Designing an antibody Fv against an Alistipes histidine kinase

A tyrosine in a loop just past the end of a helix marks this site on a histidine kinase from Alistipes. Both chains of the starting antibody, VH and VL, reach it. Every structure and outcome here is computed, with no assay behind it.

Target sequence: MNGIKKIKQRLFRGYFRVRAHIHVRHWRGHGIHSPFMYGIVRNVFMKDRITGCDTTLYDALRSKRVGHRHAVKIQNLYTHCRLDSFTLIPNVGPPKPASGRNLCILLPDVTLETIAATAHRVSEDKGCMIILSPHRSARHWRFAQQIWQHYPCVSVDRRVMTIYFFNPKLPPQHYRI

Starting design: VH: QVQLQESGPGLVAPSQSLSITCTVSGFSLTRYGVNWVRQPPGKGLEWLGMINYKGNTDYNSALKSRLSISKDNSKSQVFLKMNSLHTDDTARYYCARATWGVMSYWGQGTTLTVSS VL: DIVLTQSPASLSASVGETVTITCRASGNVEFYLAWYQQKQGKSPQLLVYYASFLADGVPSRFSGSGSGTQYSLKINSLQPDDFGSYYCQHFSQTPFTFGGGTKLEIK

A model of the two together, with the target as the first chain:
């Protein structure tokens, strides 16, 4: 009985993974036509293991108790986008932005004020930002949704995290994947 | 480098209309919003309204019926129009680049005098 | 509309003193509050955003604090360049509003 239940769970996970892939390919149509976003779907969101040699960000995220699967996705995003550096933000004020192409990651414990100030700074620097666990409260979730209304960006809502690319070469687009 | 410059008529008679142009450089109006603020002589700052990067506008509640803000992204210009001028509209008028309501860069302002 | 009440409306101080300016909101503006400095004959300049974060180039002797409906701007060791007018401004929702201002004068 337990073996059959396990097999059914694996089949359902396979089905939802395939359905999510098909849905992302066809959903809204317009958003998935972006080569930038298509590359992220294929090389980041559809991967279950680290695909490059660099694990530095993964290790840093794991030391901050970020789950394995999330840390894999974030490391692969960092590698795929060829970012130069990363900053993890606890519940202190926002750091001065690093020079170059920085990935700023807001850990679940940060205050909403820190998220707001960081979004403002990273947007001015045309950088990239991730908010982890934006559904931790209604206020955090509403603020995460407001960012793309006030700051032109490509945003990706994955429920467990929201990702923002403030690069001015990217037309503003908002994805739910 | 970010710059904003207001230009307007200087002197206008009561009951007429005002048009002030904010010419911007060093940033794109498709990426940043602009807010309008005025300051009567010897008095404080008064927010007039905004236009965001998407072209959406909002206005001071007391002045809403007389105000219109628009932009031309290709000319890097934002326009403030105000109808039915009163002498109380005499002020220095500023435009400012904003992200949401945070006004990080301001023009030098242009003075409007409403006098009969 | 949210009304911001600044106090004091004016104050005189000497170089080297520490001053505090307050801003009270008629409704909860959370942390959506900014402070601006305006020197005589000049345009306003952003000092503080999101209640407590200094704009680039602002000296660390300036500090903002507060939450909800009560906010303050503190200036330690006043310098000659600090004299002028100070305004709080909320941006929690439109319409945005400014406080009435505080004029800081040399004693």
């Amino acid at each position: 009985m337990n073996g059959i239940k396990k097999i059914k769970q694996r089949l359902f996970r396979g089905y939802f993974r395939v359905r999510a892939h098909i849905h992302v390919r066809h959903w809204r149509g317009h958003g998935i036509h972006s080569p930038f976003m298509y590359g992220i779907v294929r090389n980041v969101f559809m991967k279950d293991r680290i695909t490059g040699c660099d694990t530095t960000l993964y290790d840093a995220l794991r030391s901050k108790r970020v789950g394995h699967r999330h840390a894999v996705k974030i490391q692969n995003l960092y590698t795929h986008c060829r970012l130069d550096s990363f900053t993890l933000i606890p519940n202190v004020g926002p750091p001065k932005p690093a020079s170059g192409r920085n990935l700023c990651i807001l850990l679940p414990d940060v205050t909403l004020e820190t998220i707001a100030a960081t979004a403002h700074r990273v947007s001015e620097d045309k950088g990239c930002m991730i908010i982890l666990s934006p559904h931790r409260s209604a206020r955090h979730w509403r603020f995460a949704q407001q960012i793309w209304q006030h700051y032109p960006c490509v945003s990706v809502d994955r429920r467990v995290m929201t990702i923002y690319f403030f690069n001015p070469k990217l037309p503003p687009q908002h994805y739910r994947i | 480098q970010v710059q904003l410059q207001e230009s307007g008529p200087g002197l206008v008679a009561p009951s007429q209309s005002l048009s002030i142009t904010c010419t911007v450089s060093g940033f794109s109006l498709t990426r940043y919003g602009v807010n309008w603020v005025r300051q009567p002589p010897g008095k404080g700052l008064e927010w007039l309204g905004m236009i965001n990067y998407k072209g959406n506008t909002d206005y001071n509640s007391a002045l809403k019926s007389r105000l219109s803000i628009s932009k031309d992204n290709s000319k890097s210009q934002v326009f403030l129009k105000m109808n039915s001028l009163h002498t109380d509209d005499t002020a220095r008028y500023y435009c400012a680049r904003a992200t949401w309501g945070v006004m990080s860069y301001w023009g030098q302002g242009t003075t409007l005098t409403v006098s009969s | 509309d949210i009304v911001l009440t600044q106090s004091p409306a004016s104050l005189s101080a000497s170089v080297g003193e520490t001053v505090t300016i307050t801003c009270r909101a008629s409704g909860n503006v959370e942390f959506y509050l900014a402070w601006y400095q305006q020197k005589q004959g000049k345009s306003p300049q952003l000092l503080v955003y999101y209640a407590s974060f200094l704009a680039d180039g602002v000296p660390s002797r300036f500090s903002g604090s507060g939450s909800g409906t009560q906010y303050s701007l503190k200036i330690n060791s006043l310098q000659p360049d600090d004299f002028g007018s100070y305004y709080c401004q909320h941006f929690s929702q439109t319409p945005f509003t400014f406080g009435g201002g505080t004029k800081l004068e040399i004693k």

Numbering is sequential along each chain. Binder residues carry VH or VL, and the others, including that tyrosine, Tyr151, belong to the target. Each mutant is made from the current lead, initially the starting design, and its swaps are kept only if it does better.

1. VH p.Tyr53Trp/p.Lys54Tyr comes together with VL p.Tyr32Thr/p.Asp56Gln. VH Tyr53 lies against His150 and Pro152 and hydrogen-bonds to the Trp148 backbone, while VH Lys54 grazes Trp148 and Gln149. VL Tyr32 rests on Phe143, and VL Asp56 forms a salt bridge with Arg121. Does this mutant outperform the current lead? No, they are predicted to perform alike. VH Trp53 meets Pro152 and Pro172 and bonds to the backbone of Gln149, a residue VH Tyr54 just brushes. Neither new VL residue holds a steady contact, and VL Tyr50 loses its hydrogen bond to Tyr151. Gains may offset losses, or the lost contacts may matter little.

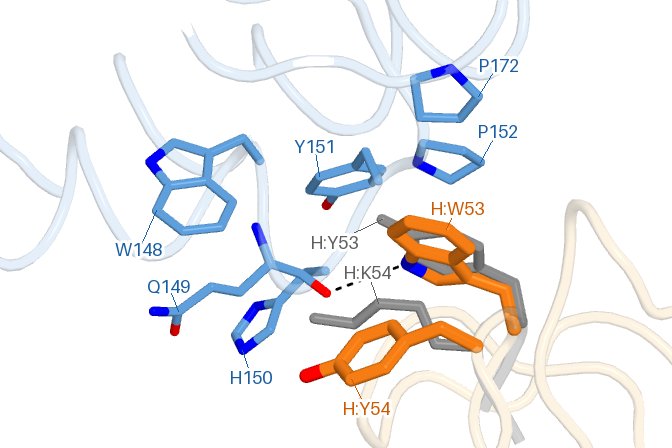
VH p.Tyr53Trp/p.Lys54Tyr is shown with old side chains in gray, new ones in orange and target residues, including Trp148, Gln149 and Pro152, in blue. Throughout, dashed lines are the polar contacts of just the one model drawn; the description keeps to bonds found in a majority of the models.

2. VL p.Tyr50Asn replaces a CDR-L2 ring that covers Ala116 and Ala117 and hydrogen-bonds to Tyr151. Is this mutant worth pursuing? No, it is predicted to bind worse. The asparagine only skims Glu113 and the alanines. A short polar side chain is probably a poor cover for the flat, nonpolar patch that alanines make on a helix.

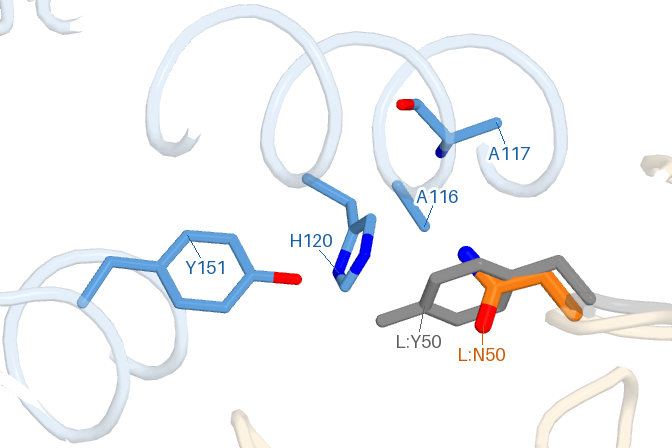
VL p.Tyr50Asn appears beside target Ala116, Ala117, His120 and Tyr151.

3. VH p.Arg97Thr/p.Trp100Leu and VL p.Glu30Arg/p.Phe31Ile alter CDR-H3 and CDR-L1 at once. Salt bridges join VH Arg97 to Glu124 and VL Glu30 to Arg139. VH Trp100 leans on His150, and VL Phe31 on Leu112, Glu113 and Ala116. Do these swaps give better affinity than the current lead has? No, predicted affinity is far poorer. No reliable bound arrangement emerges. Removing salt bridges, putting a positive charge near Arg139 and giving up aromatic surface could each hurt, but their shares cannot be separated.

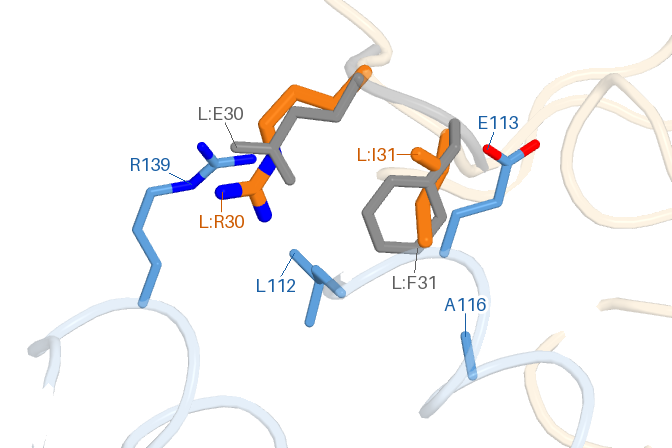
VL p.Glu30Arg/p.Phe31Ile is drawn with target Leu112, Glu113, Ala116 and Arg139.

4. VL p.Tyr50Arg puts a long, charged side chain in place of the ring that meets Ala116, Ala117 and Tyr151. What would you predict for complex formation? It is computed to be strongly disfavoured. The antibody can no longer be placed with confidence. A likely reason is that the alanines offer nothing to compensate a charge drawn out of water.

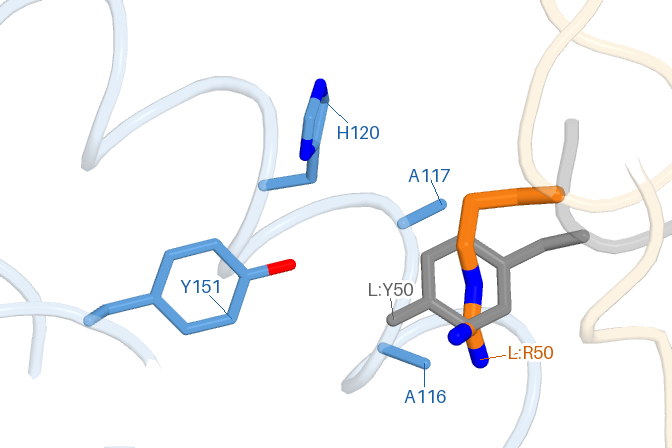
VL p.Tyr50Arg is shown near target Ala116, Ala117, His120 and Tyr151.

5. VL p.Tyr49Lys changes a framework residue that sits against Ala117 and His120. Does it do anything to binding at all? Yes, it is predicted to weaken it greatly. The complex is too uncertain for new contacts to be read. A flexible, charged lysine presumably cannot replace a broad ring on this helix, which suggests that framework positions can matter as much as the loops.

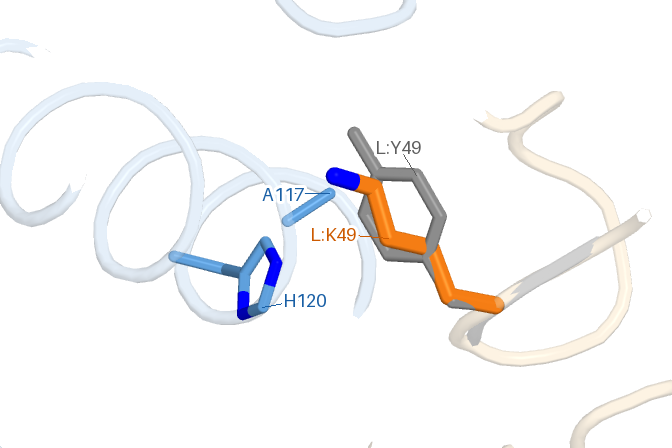
VL p.Tyr49Lys is overlaid on the earlier design's pose, beside target Ala117 and His120.

6. VL p.Phe53Lys removes a CDR-L2 ring that also touches Ala117. Is binding lower or higher afterwards? Lower, by prediction. The lysine still reaches Ala117, but VL Tyr49 loses its own contact with that alanine. The neighbouring rings may work as a cluster, with one helping to seat another.

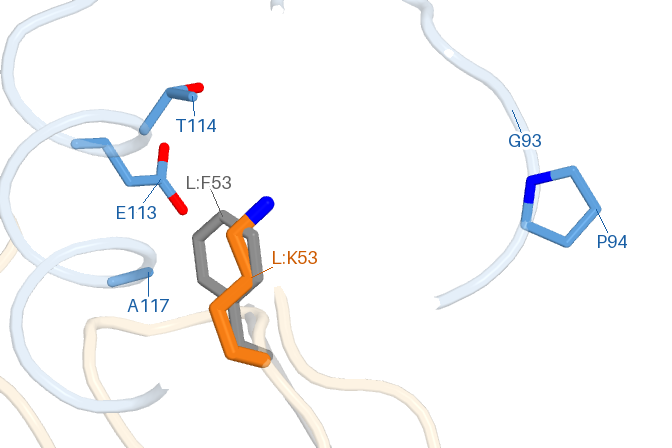
VL p.Phe53Lys appears with target residues including Glu113, Thr114 and Ala117.

7. VH p.Arg31Lys keeps a positive charge in CDR-H1, where the arginine lies along Pro152 and Pro168 and hydrogen-bonds to the backbone of Pro152 and Phe166. Does this mutant outperform the current lead at binding? No, it is predicted to underperform badly, and it yields no trustworthy pose. Lysine's compact charge may suit this proline-lined surface poorly, though the contacts do not explain so large a drop.

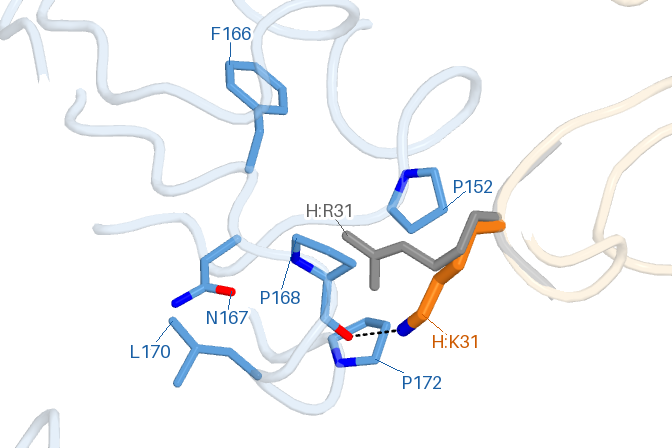
VH p.Arg31Lys is drawn near target residues including Pro152, Phe166 and Pro168.

8. VL p.Phe31Leu exchanges one hydrophobic residue for another where CDR-L1 meets Leu112, Glu113 and Ala116. Is this mutant worth pursuing for binding? No, it is expected to bind far worse. Its position on the target is unresolved. Hydrophobicity alone seems insufficient here, and the reach and flat face of the ring probably count.

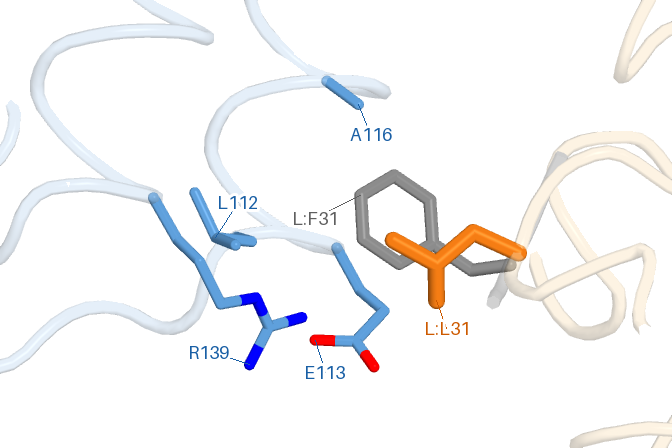
VL p.Phe31Leu is shown beside target Leu112, Glu113, Ala116 and Arg139.

9. VL p.Tyr32Phe takes the hydroxyl off the CDR-L1 ring that rests on Phe143. Does it give better affinity than the current lead has? Yes, predicted affinity is better. The new ring keeps the same partner, so the contacts alone do not explain the gain; perhaps a polar hydroxyl is costly beside the nonpolar Phe143. This mutant becomes the current lead.

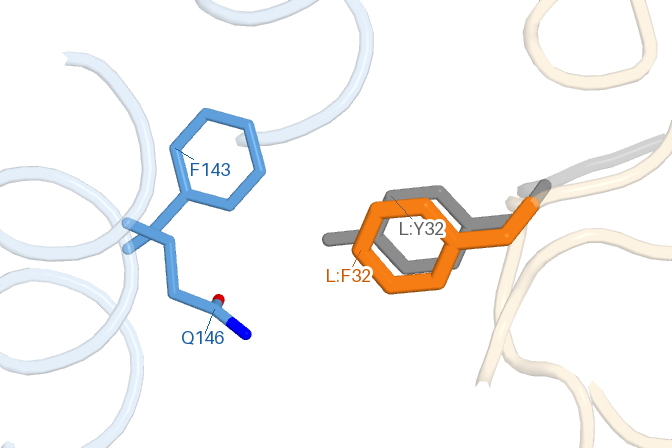
VL p.Tyr32Phe appears next to target Phe143 and Gln146.

10. VH p.Trp100Tyr changes a CDR-H3 tryptophan that, in the current lead, nestles among Phe143, Gln146, His150 and Tyr151. How should complex formation respond? It is predicted to be disfavoured. The tyrosine still meets Phe143, His150 and Tyr151, and it hydrogen-bonds to Gln146. The larger indole likely fills this hollow better, and the new bond does not appear to make up the difference.

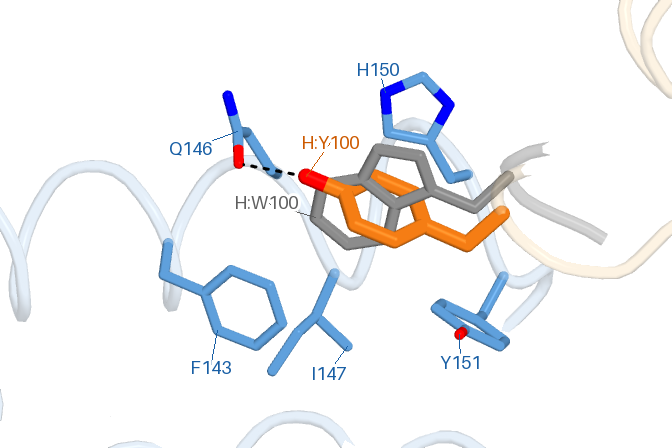
VH p.Trp100Tyr is drawn among target Phe143, Gln146, Ile147, His150 and Tyr151.

11. VH p.Val102Ile adds a carbon to the CDR-H3 side chain that touches His120. Does that do anything to binding at all? Yes, it strengthens modelled binding. The isoleucine also touches His120 and may fit the ring more snugly while keeping valine's branched shape. This swap joins VL p.Tyr32Phe in the current lead.

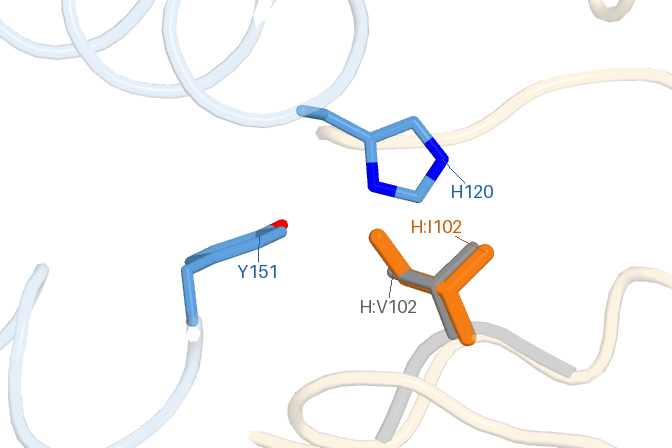
VH p.Val102Ile is shown with target His120 and Tyr151.

12. VH p.Thr30Gly/p.Arg31Gln/p.Thr99Ser comes with VL p.Tyr50Phe. VH Thr30 has no lasting target contact, while VH Arg31 lies on Pro152 and Pro168 and bonds to the Phe166 backbone. VH Thr99 touches Tyr151, and VL Tyr50 hydrogen-bonds to it while covering Ala116 and Ala117. Is binding lower or higher after these swaps? It is predicted to be higher, and all four enter the current lead. VH Gly30 brushes Pro152, VH Gln31 keeps Pro168, VH Ser99 keeps Tyr151, and VL Phe50 still covers the alanines. Elsewhere, VH Tyr53 gains contact with Tyr151, and VH Trp100 gains a hydrogen bond to His150. Smaller side chains may let the loops settle better, though no single swap can take the credit. Evidently neither the arginine nor the VL Tyr50 hydroxyl is indispensable in this combination.

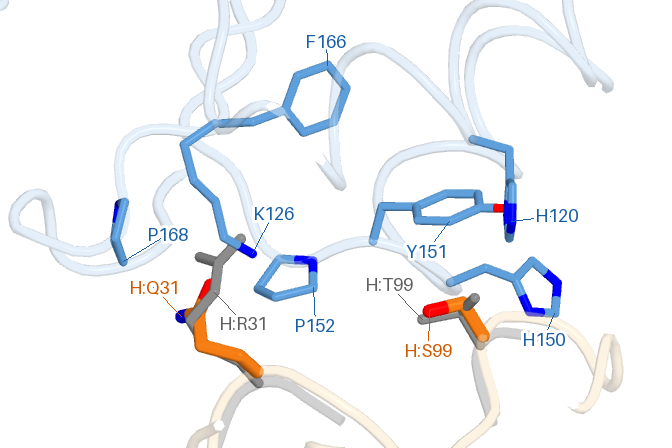
VH p.Arg31Gln/p.Thr99Ser appears with target residues including His150, Tyr151, Pro152 and Pro168.

13. VH p.Ser99Gln lengthens the CDR-H3 residue beside Tyr151. Does this mutant outperform the current lead? No, their predicted binding is alike, so serine stays. The glutamine keeps Tyr151 and adds a hydrogen bond to Ser123, but VH Tyr53 loses touch with Tyr151. These changes may cancel.

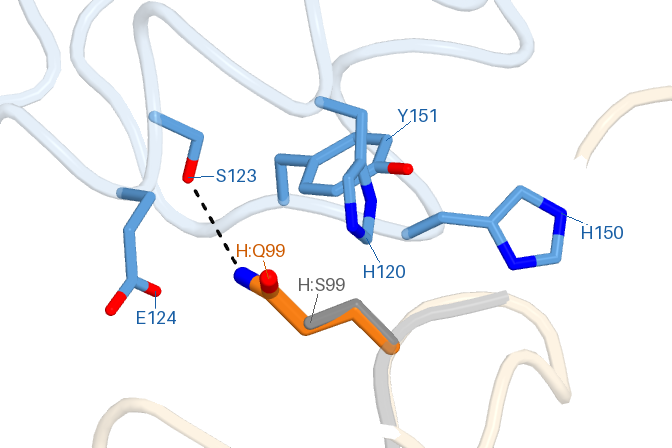
VH p.Ser99Gln is drawn near target residues including Ser123, Glu124 and Tyr151.

14. VH p.Gly30Tyr places a large ring at a CDR-H1 position that scarcely reaches Pro152. Is this mutant worth pursuing? Not for binding, which is predicted to be about unchanged, so glycine stays. The tyrosine also just grazes Pro152, suggesting a tolerant position at the rim.

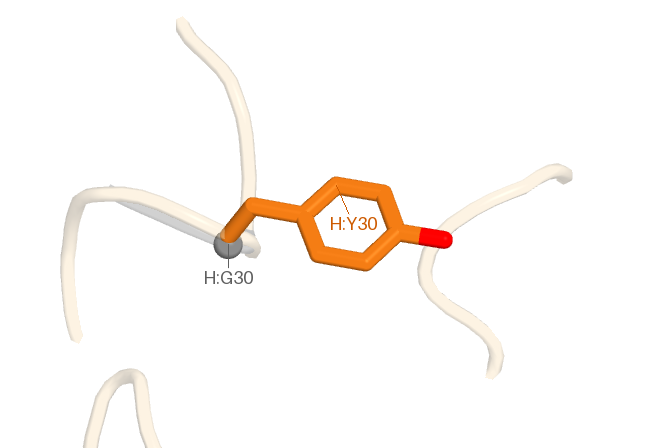
VH p.Gly30Tyr is shown with no target residue close enough to draw.

The best design overall is mutant 12, carrying VH p.Thr30Gly/p.Arg31Gln/p.Thr99Ser/p.Val102Ile and VL p.Tyr32Phe/p.Tyr50Phe. It is predicted to bind far better than the start, with a confidently modelled interface.

Final design: VH: QVQLQESGPGLVAPSQSLSITCTVSGFSLGQYGVNWVRQPPGKGLEWLGMINYKGNTDYNSALKSRLSISKDNSKSQVFLKMNSLHTDDTARYYCARASWGIMSYWGQGTTLTVSS VL: DIVLTQSPASLSASVGETVTITCRASGNVEFFLAWYQQKQGKSPQLLVYFASFLADGVPSRFSGSGSGTQYSLKINSLQPDDFGSYYCQHFSQTPFTFGGGTKLEIK

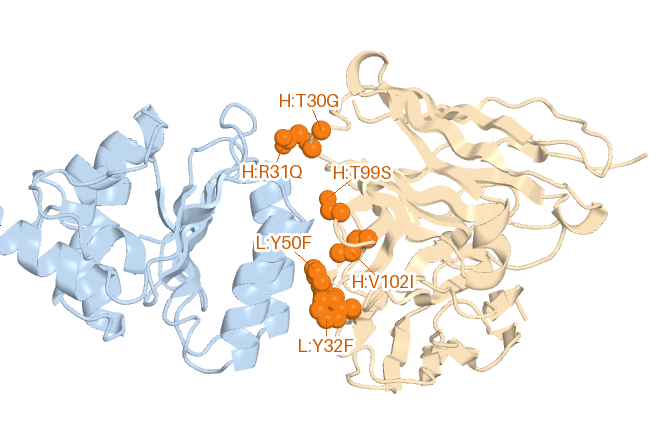
The final complex shows the target in pale blue, the binder in pale orange and the side chains that differ from the start as orange spheres.

The predictions favour an aromatic cover for the target helix running from Leu112 to His120, supplied by VL Phe31, VL Tyr49, VL Phe50 and VL Phe53. They prefer phenylalanine at VL 32 against Phe143, tryptophan at VH 100 beside His150 and Tyr151, and isoleucine at VH 102 against His120. The best design also keeps VH Tyr53 on Pro152 and the salt bridges from VH Arg97 to Glu124 and VL Glu30 to Arg139, although none of these is tested alone. VH 30 accepts small or large residues, VH 99 accepts several polar ones, and glutamine serves at VH 31 alongside its companion swaps. The predictions argue against lysine at VH 31, a smaller ring at VH 100, and trading the VL rings along the helix for positively charged, short polar or aliphatic side chains.